Researcher: The target is a bacterial DUF721 domain-containing protein, or possibly one domain of it: MTKPRTSTTRELFGIIGKFPNASKIQAQWNAYFKKEGIDAFMDRYKTSVENLPERLSEMFHFDRRMYLVGSDLQEAIIPLLDELDEMAQNKGKVNVILNRKGVFSGKYEVDLSAKKLLS

The starting design is a 70-residue minibinder: GLREKIPKIKDADTFRGLVRELQTAADERAMSNPELREILRFAVFEAFKKKIPIPPDLAKEIQELRKQLQ

Modelled complex:
Amino acid sequence: MTKPRTSTTRELFGIIGKFPNASKIQAQWNAYFKKEGIDAFMDRYKTSVENLPERLSEMFHFDRRMYLVGSDLQEAIIPLLDELDEMAQNKGKVNVILNRKGVFSGKYEVDLSAKKLLS
Amino acid sequence: GLREKIPKIKDADTFRGLVRELQTAADERAMSNPELREILRFAVFEAFKKKIPIPPDLAKEIQELRKQLQ
Repeated sequence: MTKPRTSTTRELFGIIGKFPNASKIQAQWNAYFKKEGIDAFMDRYKTSVENLPERLSEMFHFDRRMYLVGSDLQEAIIPLLDELDEMAQNKGKVNVILNRKGVFSGKYEVDLSAKKLLS
Repeated sequence: GLREKIPKIKDADTFRGLVRELQTAADERAMSNPELREILRFAVFEAFKKKIPIPPDLAKEIQELRKQLQ
């Protein structure tokens, strides 16, 4: 069977860790999804350093596409990732994690808006 | 199985042993890459939580295994 790959399932995104305006970020991402007709949802997942492996296990098993990573977790999560982009490696910090079929890539992005990260 | 060995990591030697078992499982295709990546991730976290130092040669072995599992 060789059907074209189309999204028939809701895409899942997450905010983990501390952000000054987490609820505002969540609302802005969800408004973007609605405006663009994207079947996706940005949720917030309560996360501490102690349960980072569980949050990443959930990312794999629930096929969560991306996490935005708050300041309290940006260093601690690095040893758990498979790849780092140059900016993340240089800064020693990760604020975005991409999940590509269970391979977790850490990135450091200046602009965390949905429009910038999904274009 | 390999998952049950994660809590038994207590020093660099036991951690290295598990990393090498994961390497063998990968080489033999005894488990899927996603499952092996997850076990390695939990193992690395266990070592970090227990403040087990990771010698440079072991860190290199872990990175090589990550590349193999992609």

Where do they meet?

Modeller: All the structures and binding effects here are computed, not measured. The binder's third helix lies across a target helix bearing P53, S57, F60 and H61. It also reaches the target's P79 to D82 stretch and its K101 to F104 segment. The binder's fourth helix and tail sit near target P79, E83 and V103.

Researcher: The first round is R66K. In the binder's fourth helix, R66 hydrogen-bonds to the backbone of target P79. What does the swap do?

Modeller: It is predicted to be deleterious. K66 bonds to the backbone of target L81 instead, and binder R41 gains a bond to the backbone of target G102. These may not make up for losing P79. The starting design remains the template, the best design so far, on which each round builds.

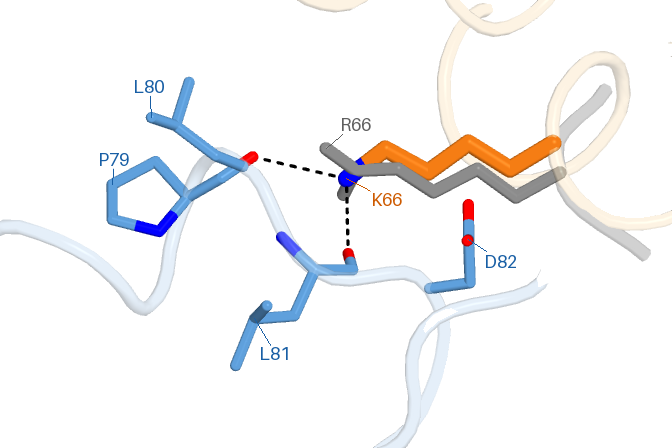
R66K near target P79, L81 and D82, with the old side chain gray, the new one orange and target residues blue. Throughout, dashed lines are the polar contacts of just the one model drawn; the description keeps to bonds found in a majority of the models.

Researcher: What about E38M? Binder E38, in the third helix, hydrogen-bonds to target S57 and H61 and rests against S57.

Modeller: The swap is predicted to be strongly deleterious, and no reliable bound arrangement emerges. Methionine is a poor hydrogen-bond acceptor, so it probably cannot replace the carboxylate facing those polar side chains.

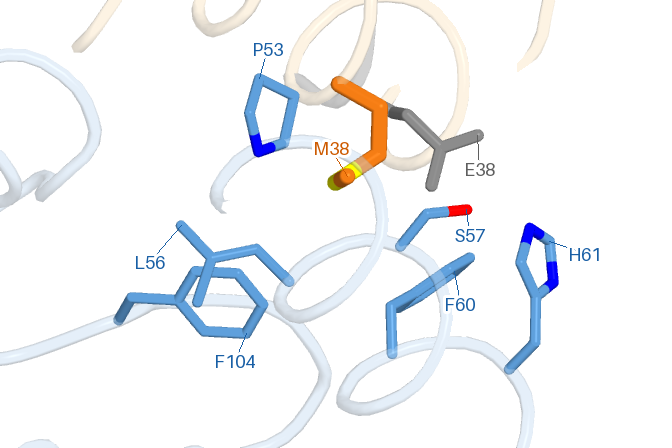
E38M beside target S57, F60 and H61.

Researcher: And R37K+V44L? Binder R37 hydrogen-bonds to the target backbone at K101 and G102 and touches V103, while binder V44 leans on target P79.

Modeller: Together they are predicted to be highly deleterious, leaving the binder's placement uncertain. Lysine may not span the backbone groups that arginine does, or leucine may fit poorly, but the effects cannot be separated.

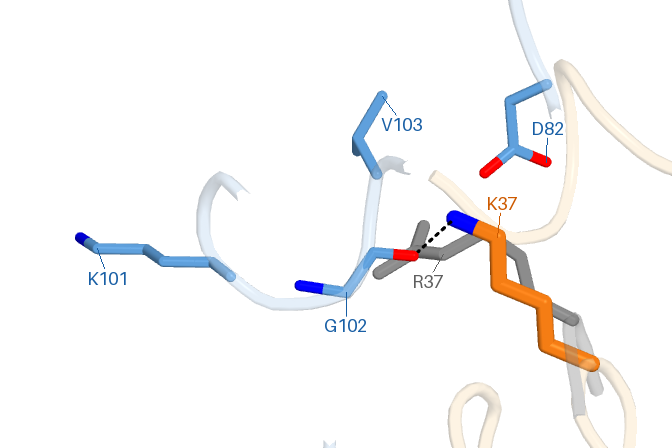
R37K near target K101, G102 and V103.

Researcher: How does V44I fare, replacing that same valine against target P79?

Modeller: It is predicted to be beneficial and joins the template. I44 touches target L80 as well as P79, and binder R66 adds a hydrogen bond to the backbone of target L81. Isoleucine keeps valine's branching near the backbone, and its extra carbon plausibly fills out this hydrophobic contact.

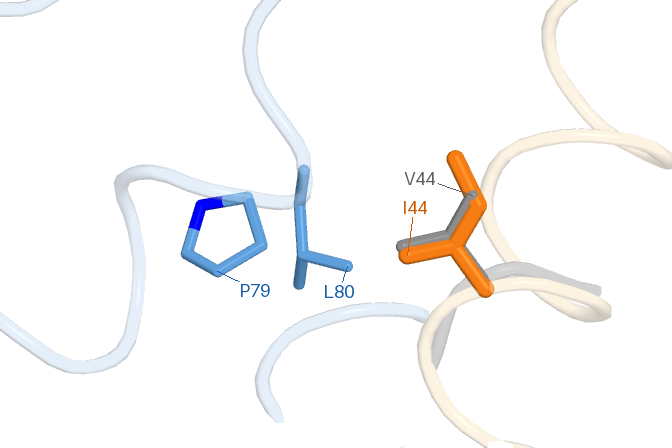
V44I against target P79 and L80.

Researcher: Next is R41W. Binder R41 lies against target L56, L80 and F104, hydrogen-bonds to the L80 backbone and forms a salt bridge with D82.

Modeller: Tryptophan is predicted to be severely deleterious, with no convincing complex. Arginine offers a flexible hydrocarbon stem to the hydrophobic residues and a positive tip to the aspartate. A rigid, uncharged ring system probably cannot serve both.

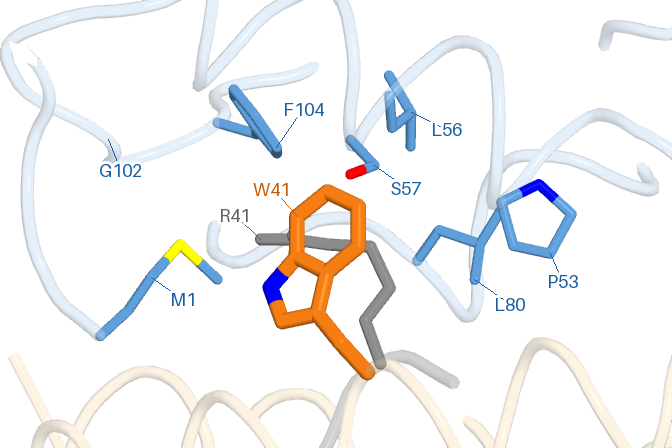
R41W among target L56, L80 and F104.

Researcher: What does R41Y do in that same spot, between the target's hydrophobic residues and D82?

Modeller: It too is predicted to be strongly deleterious, and the binder has no dependable position. Tyrosine's hydroxyl can donate a hydrogen bond, but that seems a poor substitute for arginine's charge and shape.

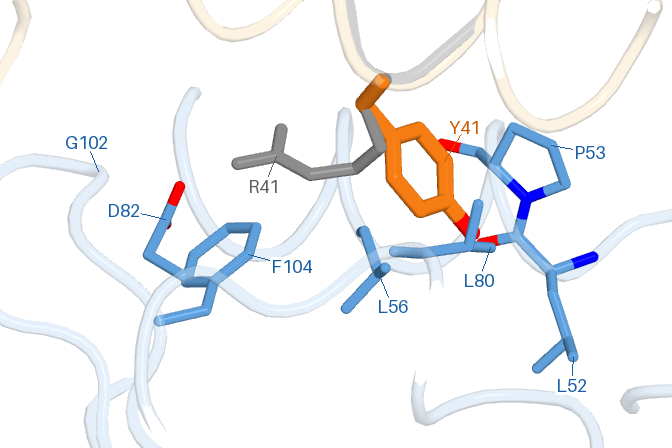
R41Y laid onto the template's pose, near target L56, L80, D82 and F104.

Researcher: Now R66K is made on the template carrying I44. Here binder R66 hydrogen-bonds to the backbones of target P79 and L81.

Modeller: This time the swap is predicted to be beneficial, and K66 is carried forward. Lysine holds both P79 and L81, whereas in the first round it held only L81. Perhaps I44 seats this region so that the shorter side chain reaches both. The contacts do not explain why it outdoes arginine, but the reversal shows that a swap's effect can depend on the rest of the binder.

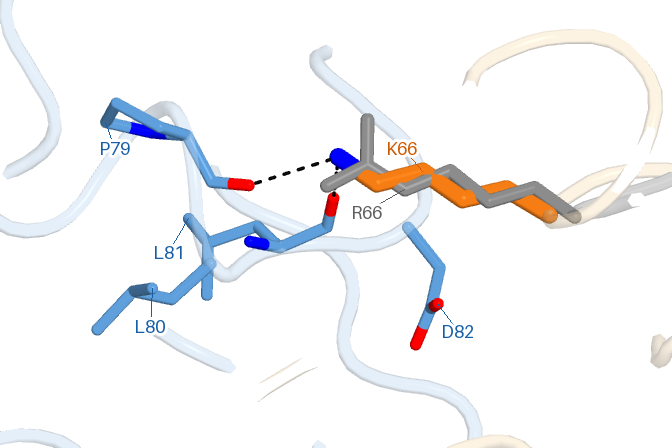
R66K beside the target stretch from P79 to D82.

Researcher: What happens with E38H+F45E? Binder E38 bonds to target S57 and H61, and binder F45 covers target V49, E50, P53 and L80.

Modeller: The pair is predicted to be highly deleterious and yields no trustworthy arrangement. Histidine may not reproduce glutamate's hydrogen bonds, and E45 would bring negative charge to a largely hydrophobic patch beside target E50. Either or both could be responsible.

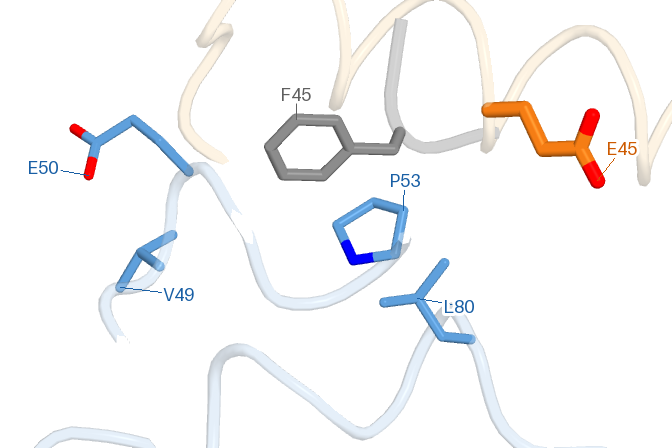
F45E near target V49, E50, P53 and L80.

Researcher: And R37P, at the binder arginine that bonds to the backbone of target K101 and G102 and rests on G102 and V103?

Modeller: Proline is predicted to be severely deleterious, with the binding mode unresolved. It cannot donate those hydrogen bonds, and it may also distort the third helix, which carries most of the interface.

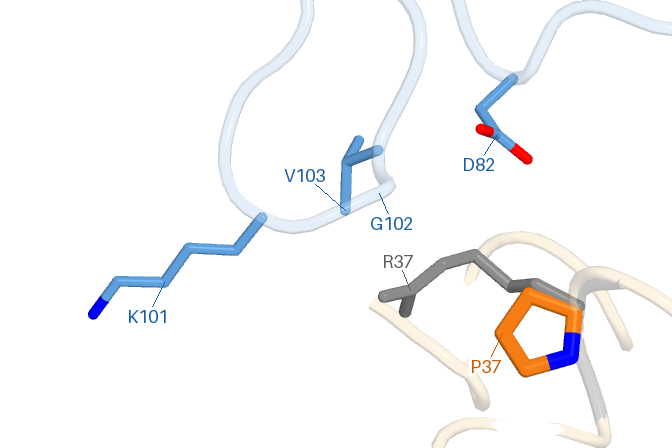
R37P laid onto the template's pose, beside target K101, G102 and V103.

Researcher: The next round is K5R+F45G. Binder K5, in the first helix, has no consistent target contact, while F45 lies over target V49, E50, P53 and L80.

Modeller: This combination is predicted to be beneficial, so both swaps enter the template. R5 still makes no lasting contact, G45 only grazes target P53 and L80, and binder F48 now rests on target P79. Removing the bulky ring may let the helix settle differently, but neither swap appears alone, so neither can take the credit.

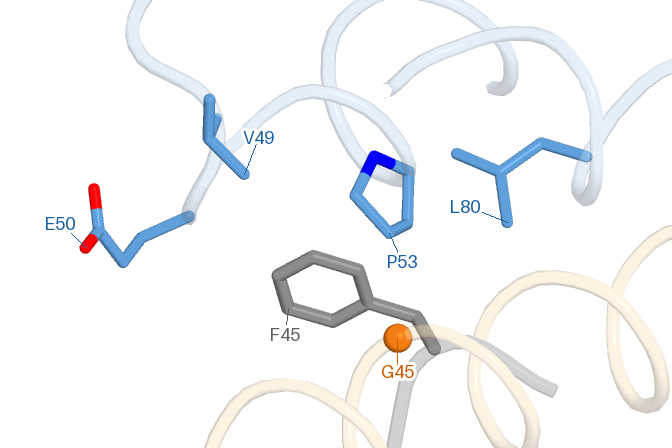
F45G facing target V49, E50, P53 and L80.

Researcher: What does K66R do on this template? Binder K66 hydrogen-bonds to the backbones of target P79 and L81.

Modeller: Restoring arginine is predicted to be strongly deleterious, so K66 stays. R66 keeps those bonds and even touches target D82, which leaves the result unexplained by the contacts. An added contact does not necessarily make a better design.

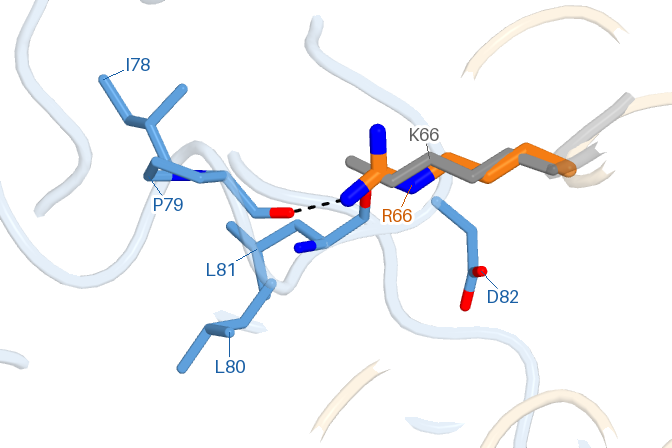
K66R alongside target P79, L81 and D82.

Researcher: How about E38Y+R41T? Binder E38 bonds to target S57 and H61. Binder R41 touches target L56, L80 and F104, pairs with D82, and by now bonds to the backbones of both L80 and G102.

Modeller: These swaps are predicted to be highly deleterious, and no clear complex forms. Tyrosine may be too bulky for glutamate's place, and threonine is short and uncharged, though their shares of the loss are unknown.

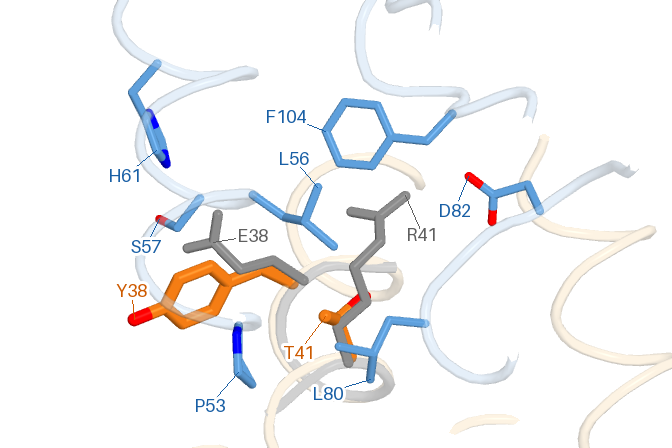
E38Y+R41T laid onto the template's pose, near target S57, H61, L80 and D82.

Researcher: And R41S alone, at the arginine linking the target's hydrophobic patch, backbone and D82?

Modeller: Serine is predicted to be severely deleterious, leaving the binder without a credible placement. It is probably too small to cover target L56, L80 and F104, and it cannot form the salt bridge.

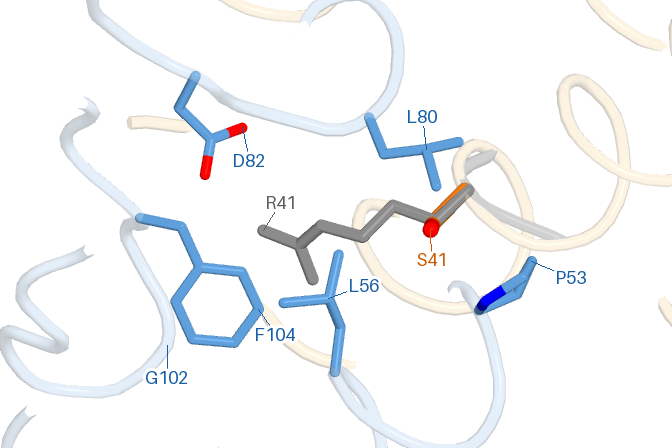
R41S laid onto the template's pose, among target L56, L80, D82 and F104.

Researcher: What about F42Y? Binder F42 sits against target P53, E54 and S57.

Modeller: That swap is predicted to be neutral, and the template keeps F42. Y42 touches the same residues, suggesting that the ring does the packing and the hydroxyl adds little.

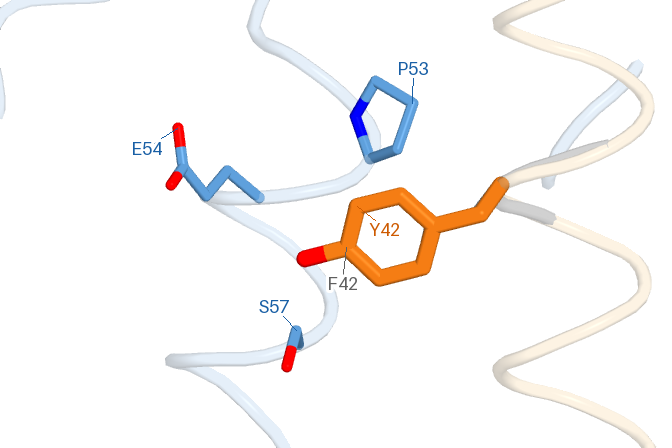
F42Y against target P53, E54 and S57.

Researcher: How does R41E turn out? Binder R41 still pairs with target D82 and lies along L56, L80 and F104.

Modeller: Glutamate is predicted to be strongly deleterious, with no well-defined bound structure. Its negative charge would likely repel D82, and its carboxylate cannot donate hydrogen bonds to the target backbone.

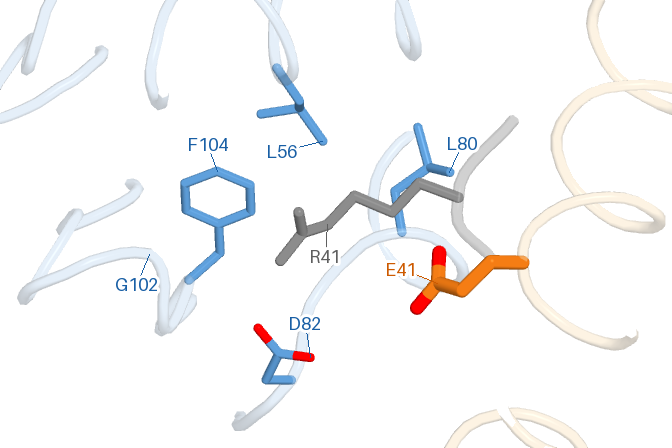
R41E near target L80, D82, G102 and F104.

Researcher: And F15L+R41K? Binder F15, in the second helix, has no regular target contact, while R41 has its packing, its backbone bonds and the salt bridge to target D82.

Modeller: The pair is predicted to be highly deleterious, and the binder cannot be placed reliably. Lysine keeps the charge but lacks arginine's broad, flat hydrogen-bonding tip. F15L might also disturb the binder's own fold, so the loss cannot be assigned to lysine alone.

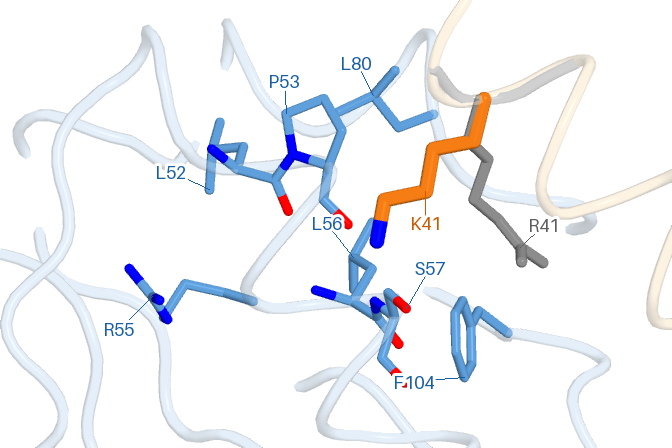
R41K laid onto the template's pose, near target L56, L80 and F104.

Researcher: Which design comes out best overall?

Modeller: The one carrying K5R+V44I+F45G+R66K. Together these swaps are predicted to be strongly beneficial relative to the start, and the interface is modelled with confidence. Its sequence is: GLRERIPKIKDADTFRGLVRELQTAADERAMSNPELREILRFAIGEAFKKKIPIPPDLAKEIQELKKQLQ

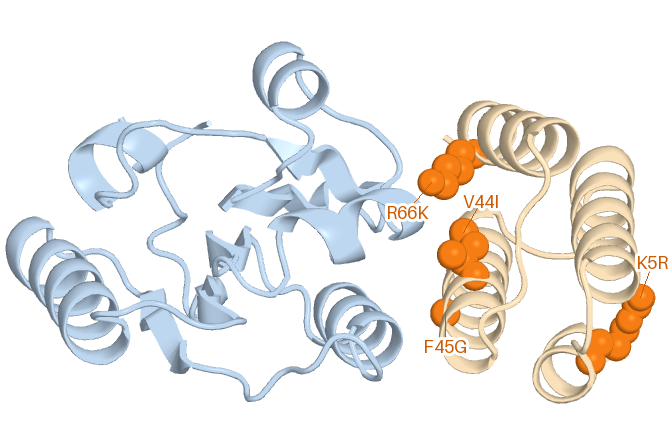
The final complex, with the target pale blue, the binder pale orange and the side chains that differ from the start as orange spheres.

Researcher: So what does this target want from a binder?

Modeller: The predictions favor arginine at binder position 41, with its stem against target L56, L80 and F104 and its tip engaging D82 and the backbones of L80 and G102. On the same helix, they favor glutamate at 38 for target S57 and H61, and arginine at 37 for the backbone of target K101 and G102. Either phenylalanine or tyrosine serves at 42, against target P53, E54 and S57.

Around target P79 to L81, they favor isoleucine at binder position 44 for hydrophobic packing and, once that is present, lysine at 66 for backbone hydrogen bonds. Position 45 need not be large, since glycine is favored there, at least alongside R5. Binder P34 on target F60, binder F48 on target P79 and binder Q70 beside target D82 and E83 complete the interface, though no swap tests them.

The predictions argue against aromatic, small or acidic residues at binder position 41, methionine at 38, proline at 37, and a return to arginine at 66 in the finished design.